# Reading side-chain replacements in a minibinder for a Bacillus peptidase C39-like protein

The target is a peptidase C39-like domain-containing protein from Bacillus.

Target sequence: MMPPSESYFLPATHFKQSDWFYCGPASARSVLTFHKSDSGSSFPLPTEELLASLMLTTQQGTNSLNLAWGLNAYKDNYDFADSTYGAITPGSINELVSLVKSKLSDRTNVPIVLTNTDRLERYTYAEKNYRHYIVINGYHGPDKTMQIVDPNHKKDKRGKDLGGSYEEKIDNDGKGVGQAVLSVKGENPTLIY

Starting binder sequence: MSKEEKAEKAQKILEEFVKDFYEEIKDFMESNGDGDPEDYQDVKEEFREDVQYFLKVLNEELN

The two are predicted to dock like this:
Amino acid sequence: MMPPSESYFLPATHFKQSDWFYCGPASARSVLTFHKSDSGSSFPLPTEELLASLMLTTQQGTNSLNLAWGLNAYKDNYDFADSTYGAITPGSINELVSLVKSKLSDRTNVPIVLTNTDRLERYTYAEKNYRHYIVINGYHGPDKTMQIVDPNHKKDKRGKDLGGSYEEKIDNDGKGVGQAVLSVKGENPTLIY
Amino acid sequence: MSKEEKAEKAQKILEEFVKDFYEEIKDFMESNGDGDPEDYQDVKEEFREDVQYFLKVLNEELN
Repeated sequence: MMPPSESYFLPATHFKQSDWFYCGPASARSVLTFHKSDSGSSFPLPTEELLASLMLTTQQGTNSLNLAWGLNAYKDNYDFADSTYGAITPGSINELVSLVKSKLSDRTNVPIVLTNTDRLERYTYAEKNYRHYIVINGYHGPDKTMQIVDPNHKKDKRGKDLGGSYEEKIDNDGKGVGQAVLSVKGENPTLIY
Repeated sequence: MSKEEKAEKAQKILEEFVKDFYEEIKDFMESNGDGDPEDYQDVKEEFREDVQYFLKVLNEELN
């Protein structure tokens, strides 16, 4: 008997962030497309500028508790059902994976994570490290990867877009989504879910 | 006016309200780096209740 396959995917539209410090608002906007689509709501999708104001985004970025609040402001407009977004810092890659899988498998929330991008394989040819929010809208157990929606508007050294929709390994030789999240230092929680 | 037009107009009004609040407190928010100061928690909660109420009323009007 083969073990059950664990693969989950929630659609979320990719947006290229409109300003260099808007990765939080752009990630939130992507997440709200899932909720708008899943609920069938006709309520208009907020702009990145509105979300930035709701989340109190500054040139220093977006606090993750404010990011969660900005998402939850739309709970009734997009019918989040009995779920709301909270923010925590996972203590391990295994905990991160468990929390992400739970939300994706239940189709309740689309997680957002704060990362150090120099720990992402996607950013191998990037010119610098970014402290950066990305959306996790999928999990593929057989390949040990996550599906990412990344709002980054910059290109790498080869002229390729850093952002977009892509798969990233969870943990591979010191890189991957898990390593990128766990390497973040500070008081700001790193997982919004 | 269509439901979509009403919602877009109402969201623009919300943007102006939120922008005014943000302009009043943004220098204080920037001094916290990644966190919010506890001294403004009550004001922030009142603002958020107003925003949630506004969004709720708009949602009911659209349905």

Every structure and binding outcome described here comes from computational prediction rather than measurement.

## Trial 1: serine in place of Gly33, threonine in place of Arg48

Once these replacements are made, the predicted interaction is weaker than in the starting design, our initial baseline. The binder's Arg48, in the second helix, hydrogen-bonds to target Asn66 and lies against target Trp69, while Gly33 sits in a loop with no lasting contact. The variant cannot be placed reliably on the target. Threonine is probably too short to do arginine's job, but serine could also restrict the loop, so the blame stays unassigned.

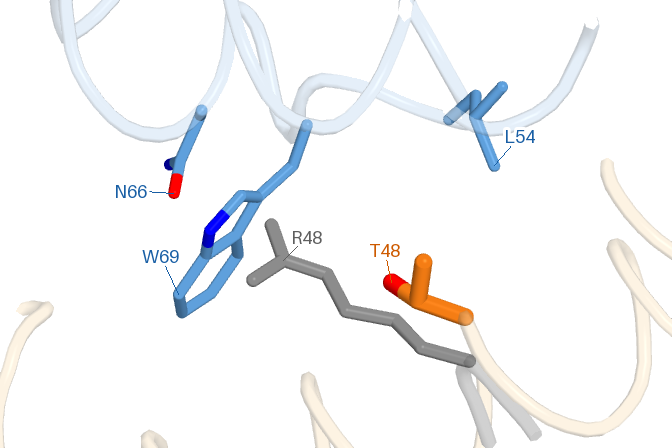
Threonine (orange) in place of Arg48 (gray), with target Leu54, Asn66 and Trp69 in blue. Only one of the repeated predictions is pictured each time, with dashes for its possible hydrogen bonds; the text follows the consensus of the predictions, so the two can differ.

## Trial 2: aspartate in place of Glu15, histidine in place of Tyr22

With this pair, predicted binding goes down. Both positions are in the binder's first helix: Glu15 rests on target Leu50, and Tyr22 touches target Leu56 and hydrogen-bonds to the backbone of target Thr57. Each new side chain has less reach, but the variant's placement is too uncertain to show which matters. The starting design remains the baseline.

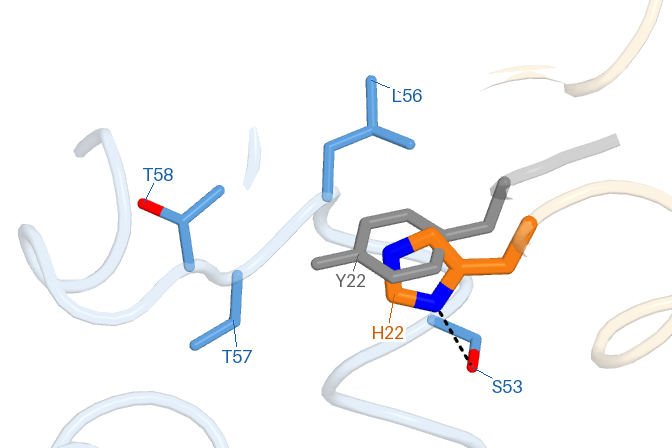
Histidine in place of Tyr22, with target Ser53, Leu56, Thr57 and Thr58.

## Trial 3: asparagine in place of Asp34

The Asn34 variant is predicted to bind about as well as the baseline and is not kept. In the binder's loop, Asp34 only grazes target Gln60. Asparagine instead brushes target Leu56, Thr58 and Gly61 through Asn63. Such faint contacts, and the charge at this position, seem to count for little.

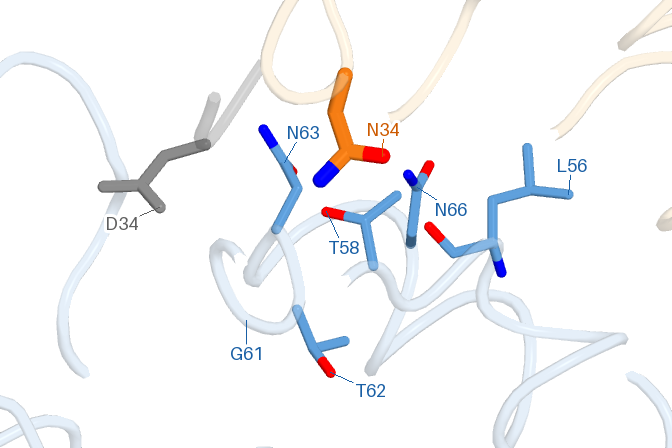
Asparagine in place of Asp34, the old binder overlaid on the new pose, with target Leu56, Thr58, Gly61, Thr62, Asn63 and Asn66.

## Trial 4: glutamate in place of Asp34

Here the longer acid keeps predicted binding steady, so the baseline stands. Glu34 makes no consistent contact with the target. Elsewhere, the binder's Asn59 loses its hydrogen bond to the backbone of target Asp76, which suggests that bond is dispensable.

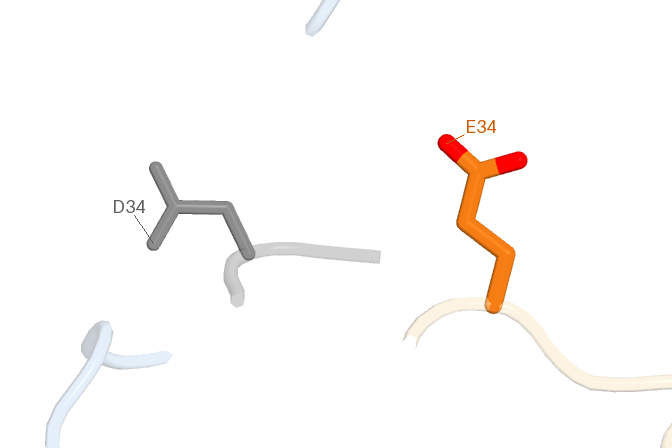
Glutamate in place of Asp34, the old binder overlaid on the new pose, with no target residue near enough to draw.

## Trial 5: leucine in place of Gln52

Predicted binding by the Leu52 variant surpasses the baseline's. From the binder's second helix, Gln52 touches target Trp69, whereas leucine touches both that ring and target Ala73. A nonpolar side chain plausibly suits this greasy surface better than an amide that wants hydrogen-bond partners. The bond from binder Asn59 to target Asp76 again disappears, but the gain comes regardless, and Leu52 joins the baseline.

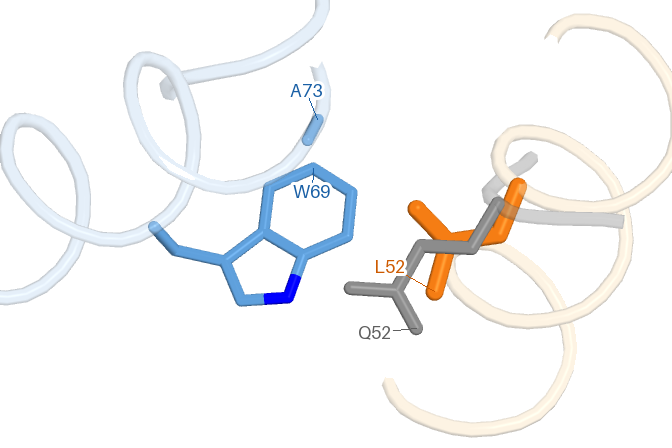
Leucine in place of Gln52, with target Trp69 and Ala73.

## Trial 6: phenylalanine in place of Arg48

Once phenylalanine goes in, the modelled interaction is severely undermined, and the variant is dropped. No trustworthy binding arrangement emerges. A ring might seem a natural partner for target Trp69, but it cannot reproduce arginine's hydrogen bond to target Asn66. Threonine in trial 1 also lacks that long, flexible reach to a polar tip, which is probably what this position needs.

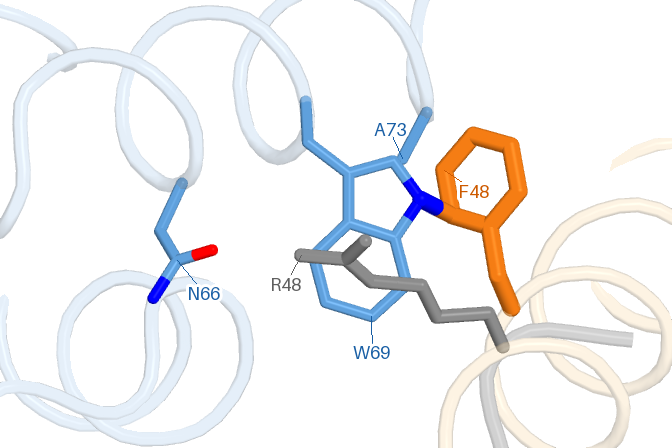
Phenylalanine in place of Arg48, with target Asn66, Trp69 and Ala73.

## Trial 7: phenylalanine in place of Ala7, valine in place of Leu55

For this pair, predicted binding falls sharply, and neither replacement is kept. The binder's Ala7, in the first helix, meets target Pro44. Its Leu55, in the second, nestles among target Phe43, Ala73 and Tyr74, with a backbone hydrogen bond to target Asn77. The variant has no dependable pose. Phenylalanine may crowd the proline, or the shorter valine may leave the hydrophobic patch poorly filled.

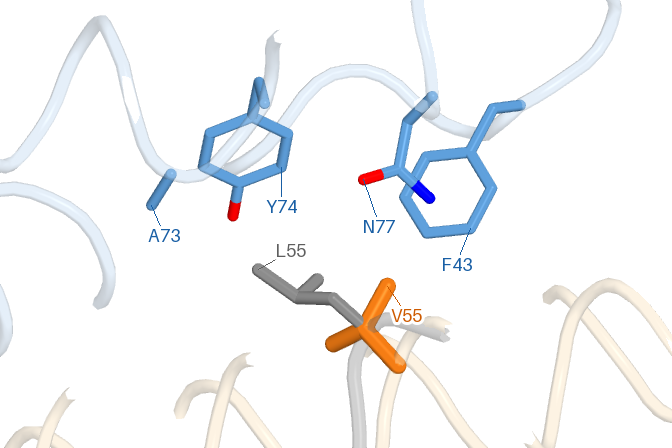
Valine in place of Leu55, the variant overlaid on the earlier design's pose, with target Phe43, Ala73, Tyr74 and Asn77.

## Trial 8: aspartate in place of Glu15, proline in place of Asp34

This variant is predicted to bind much worse than the baseline and is set aside. Its position on the target is again uncertain. Aspartate offers less hydrocarbon to target Leu50 than the binder's Glu15 does, and it is less favorable in a helix. Asp34 has no persistent contact to lose, but proline could distort the binder's loop, so either replacement may be responsible.

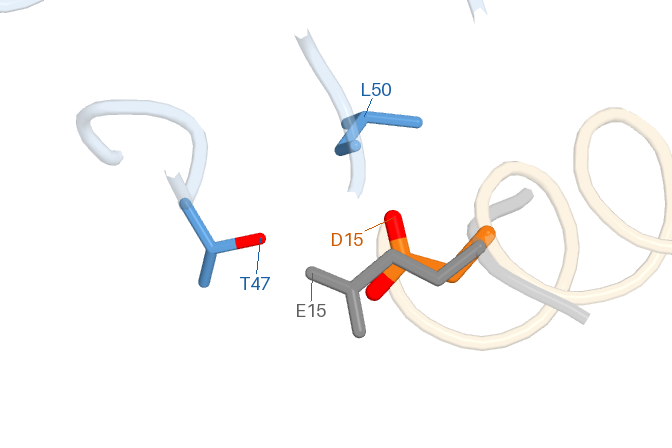
Aspartate in place of Glu15, with target Thr47 and Leu50.

## Trial 9: glutamine in place of Asn59

Here glutamine raises predicted binding and enters the baseline. Near the end of the binder's second helix, Asn59 touches target Phe43 and Asn77. Gln59 keeps the Phe43 contact and hydrogen-bonds to Asn77. The extra methylene likely gives the same amide group the reach to pair with its partner.

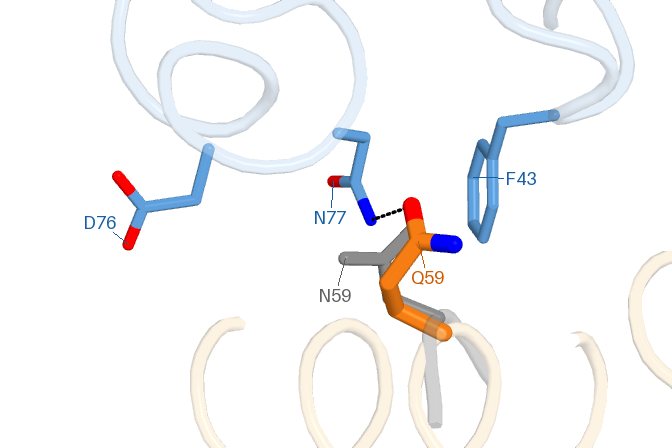
Glutamine in place of Asn59, with target Phe43, Asp76 and Asn77.

## Trial 10: histidine in place of Gln11, phenylalanine in place of Tyr40

Predicted binding by this variant resembles that of the baseline, which stays. In the binder's first helix, Gln11 touches target Pro44 and Leu50 and hydrogen-bonds to the backbone of target Leu45. Histidine keeps the nonpolar contacts, adds target Pro46, and bonds to target Tyr74 instead. In the second helix, Phe40 reaches target Leu56, where Tyr40 has no regular contact.

Meanwhile, binder Glu15 gains a hydrogen bond to target Thr47, and binder Tyr22 loses touch with target Ser53. The gains and losses may simply cancel.

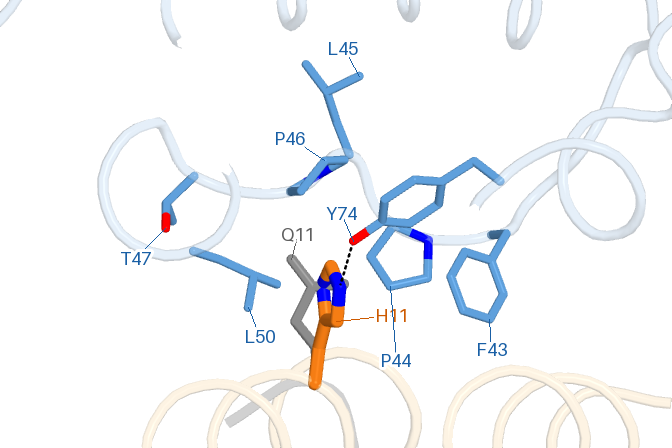
Histidine in place of Gln11, with target Phe43, Pro44, Leu45, Pro46, Thr47, Leu50 and Tyr74.

## Trial 11: histidine in place of Tyr22

Once histidine goes in alone, the predicted interaction is preserved, and the baseline keeps tyrosine. Like Tyr22, the binder's His22 touches target Ser53 and Leu56 and bonds to the backbone of target Thr57. It also leans on Thr57 and hydrogen-bonds to Ser53, with no net benefit. Either polar ring seems to serve, which makes Asp15 the likelier problem in trial 2, although the baseline has changed since then.

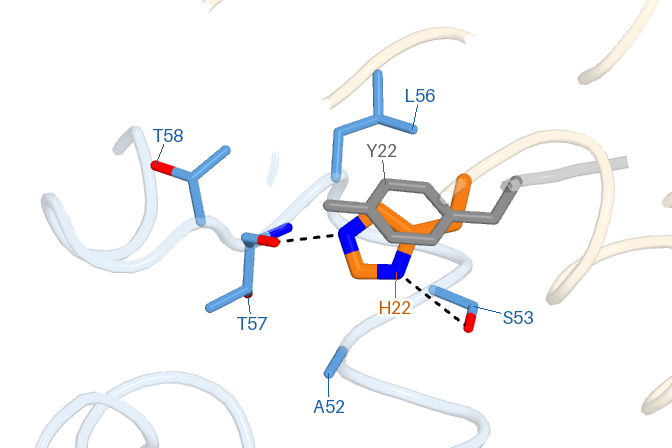
Histidine in place of Tyr22, with target Ala52, Ser53, Leu56, Thr57 and Thr58.

## Trial 12: glutamine in place of Glu4, alanine in place of Val18

With these first-helix replacements, predicted binding goes up, and both are carried forward. Neither Glu4 nor Gln4 holds a contact with the target. The binder's Val18 sits against target Leu50, Ser53 and Leu54, which alanine only skims, while binder Phe21 now meets target Leu56. Alanine may stabilize the helix or let it settle differently, but the contacts do not clearly explain the gain or single out either replacement.

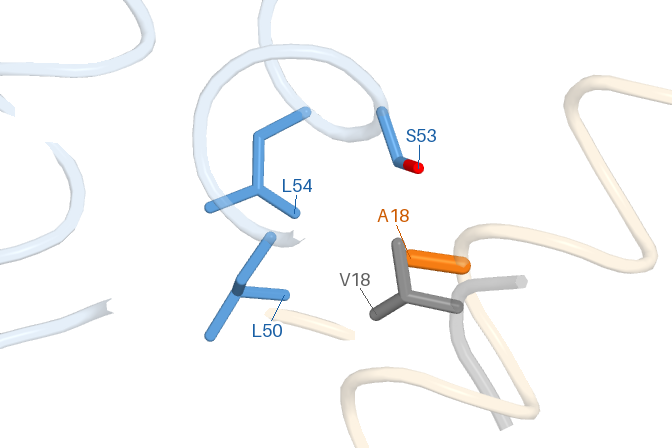
Alanine in place of Val18, with target Leu50, Ser53 and Leu54.

## Trial 13: threonine in place of Val51

The Thr51 variant is predicted to bind worse, so valine stays. At this position in the binder's second helix, both side chains touch target Leu54 and Trp69. Their shapes are nearly identical, but threonine swaps a methyl for a hydroxyl. The likely cost is shielding a polar group from water against hydrophobic neighbors.

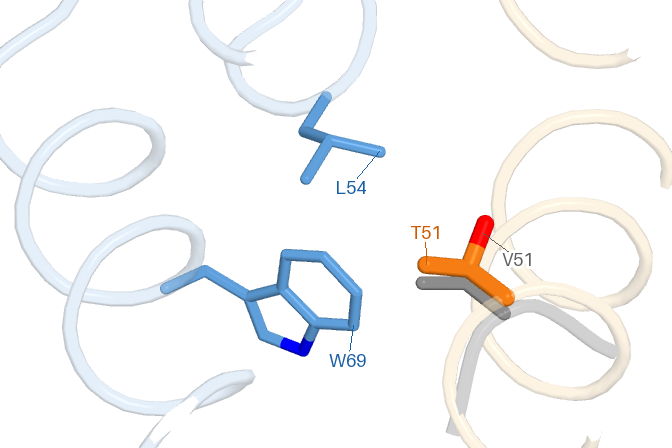
Threonine in place of Val51, with target Leu54 and Trp69.

## Trial 14: methionine in place of Phe54, isoleucine in place of Leu58

Here the pair raises predicted binding and becomes the baseline. In the binder's second helix, position 54 makes no sustained target contact before or after, and Ile58 meets target Phe43 just as Leu58 does.

The differences appear in the first helix. Binder Gln4 gains a hydrogen bond to the backbone of target Ser42, binder Glu8 touches target Pro44, and binder Gln11 moves its backbone partner from target Leu45 to Pro44. Repacking between the helices may be the cause, though neither replacement can be credited alone.

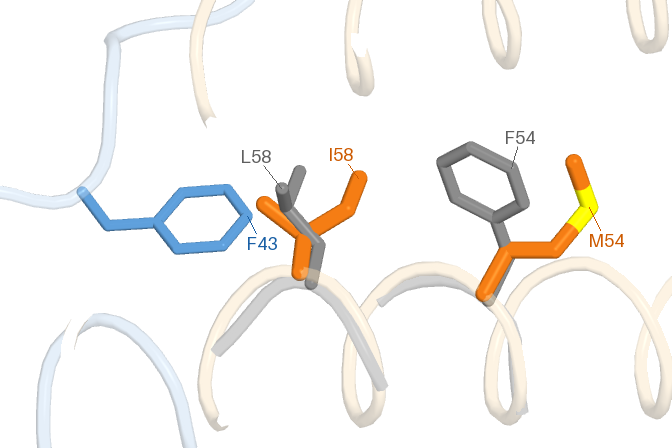
Isoleucine in place of Leu58 and methionine in place of Phe54, with target Phe43.

## Trial 15: isoleucine in place of Ala18, tyrosine in place of Leu55

Predicted binding by this variant trails the baseline's by a wide margin, and it is not kept. No credible pose is found. Isoleucine adds bulk where the binder's Ala18 skims target Leu50, Ser53 and Leu54. Tyrosine brings a large ring to the spot Leu55 fills among target Phe43, Ala73 and Tyr74. Crowding at either site is plausible.

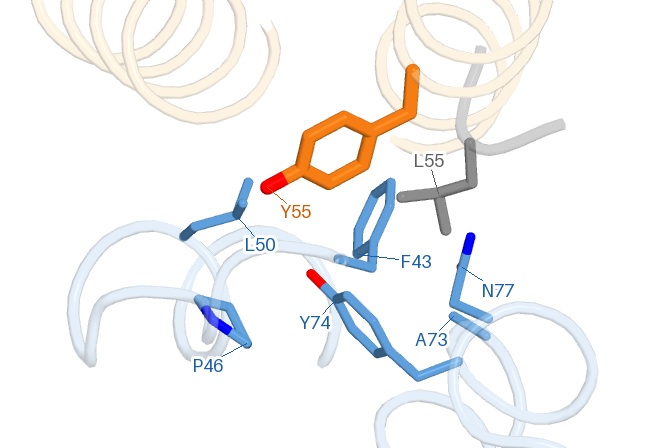
Tyrosine in place of Leu55, with target Phe43, Pro46, Leu50, Ala73, Tyr74 and Asn77.

## The resulting design

The best design overall comes from trial 14 and carries Gln4, Ala18, Leu52, Met54, Ile58 and Gln59. It is predicted to bind far better than the start, with a confidently modelled interface.

Final binder sequence: MSKQEKAEKAQKILEEFAKDFYEEIKDFMESNGDGDPEDYQDVKEEFREDVLYMLKVIQEELN

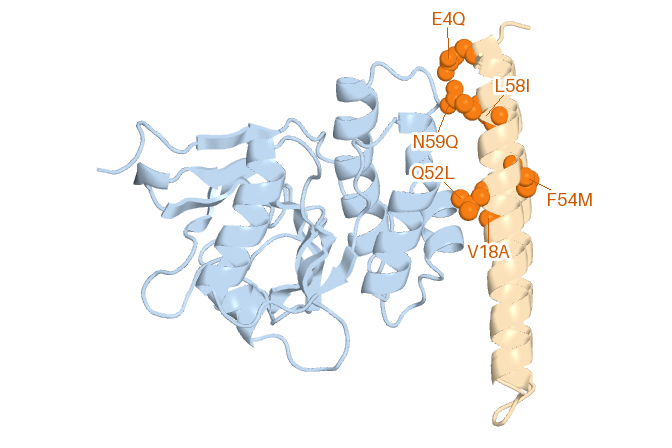
The final complex, with the target pale blue, the binder pale orange and side chains that differ from the start as orange spheres.

## What this target wants from a binder

The predictions favor a nonpolar stripe along the binder's second helix. Val51 and Leu52 cover target Leu54, Trp69 and Ala73, Leu55 fills the patch by target Tyr74, and Ile58 and Leu62 meet target Phe43. Long polar side chains flank it, with Arg48 bonding to target Asn66 and Gln59 to target Asn77.

On the first helix, the favored design has alanine at 7 and 18, hydrogen-bonding side chains at 4, 11 and 15, and a polar ring at 22 for the backbone of target Thr57. Loop position 34 accepts aspartate, asparagine or glutamate.

The clearest things to avoid are phenylalanine at binder position 48 and a hydroxyl at 51. Aspartate at 15 and valine or tyrosine at 55 also look unfavorable in the predictions, but each appears only alongside another replacement, so those warnings are less certain.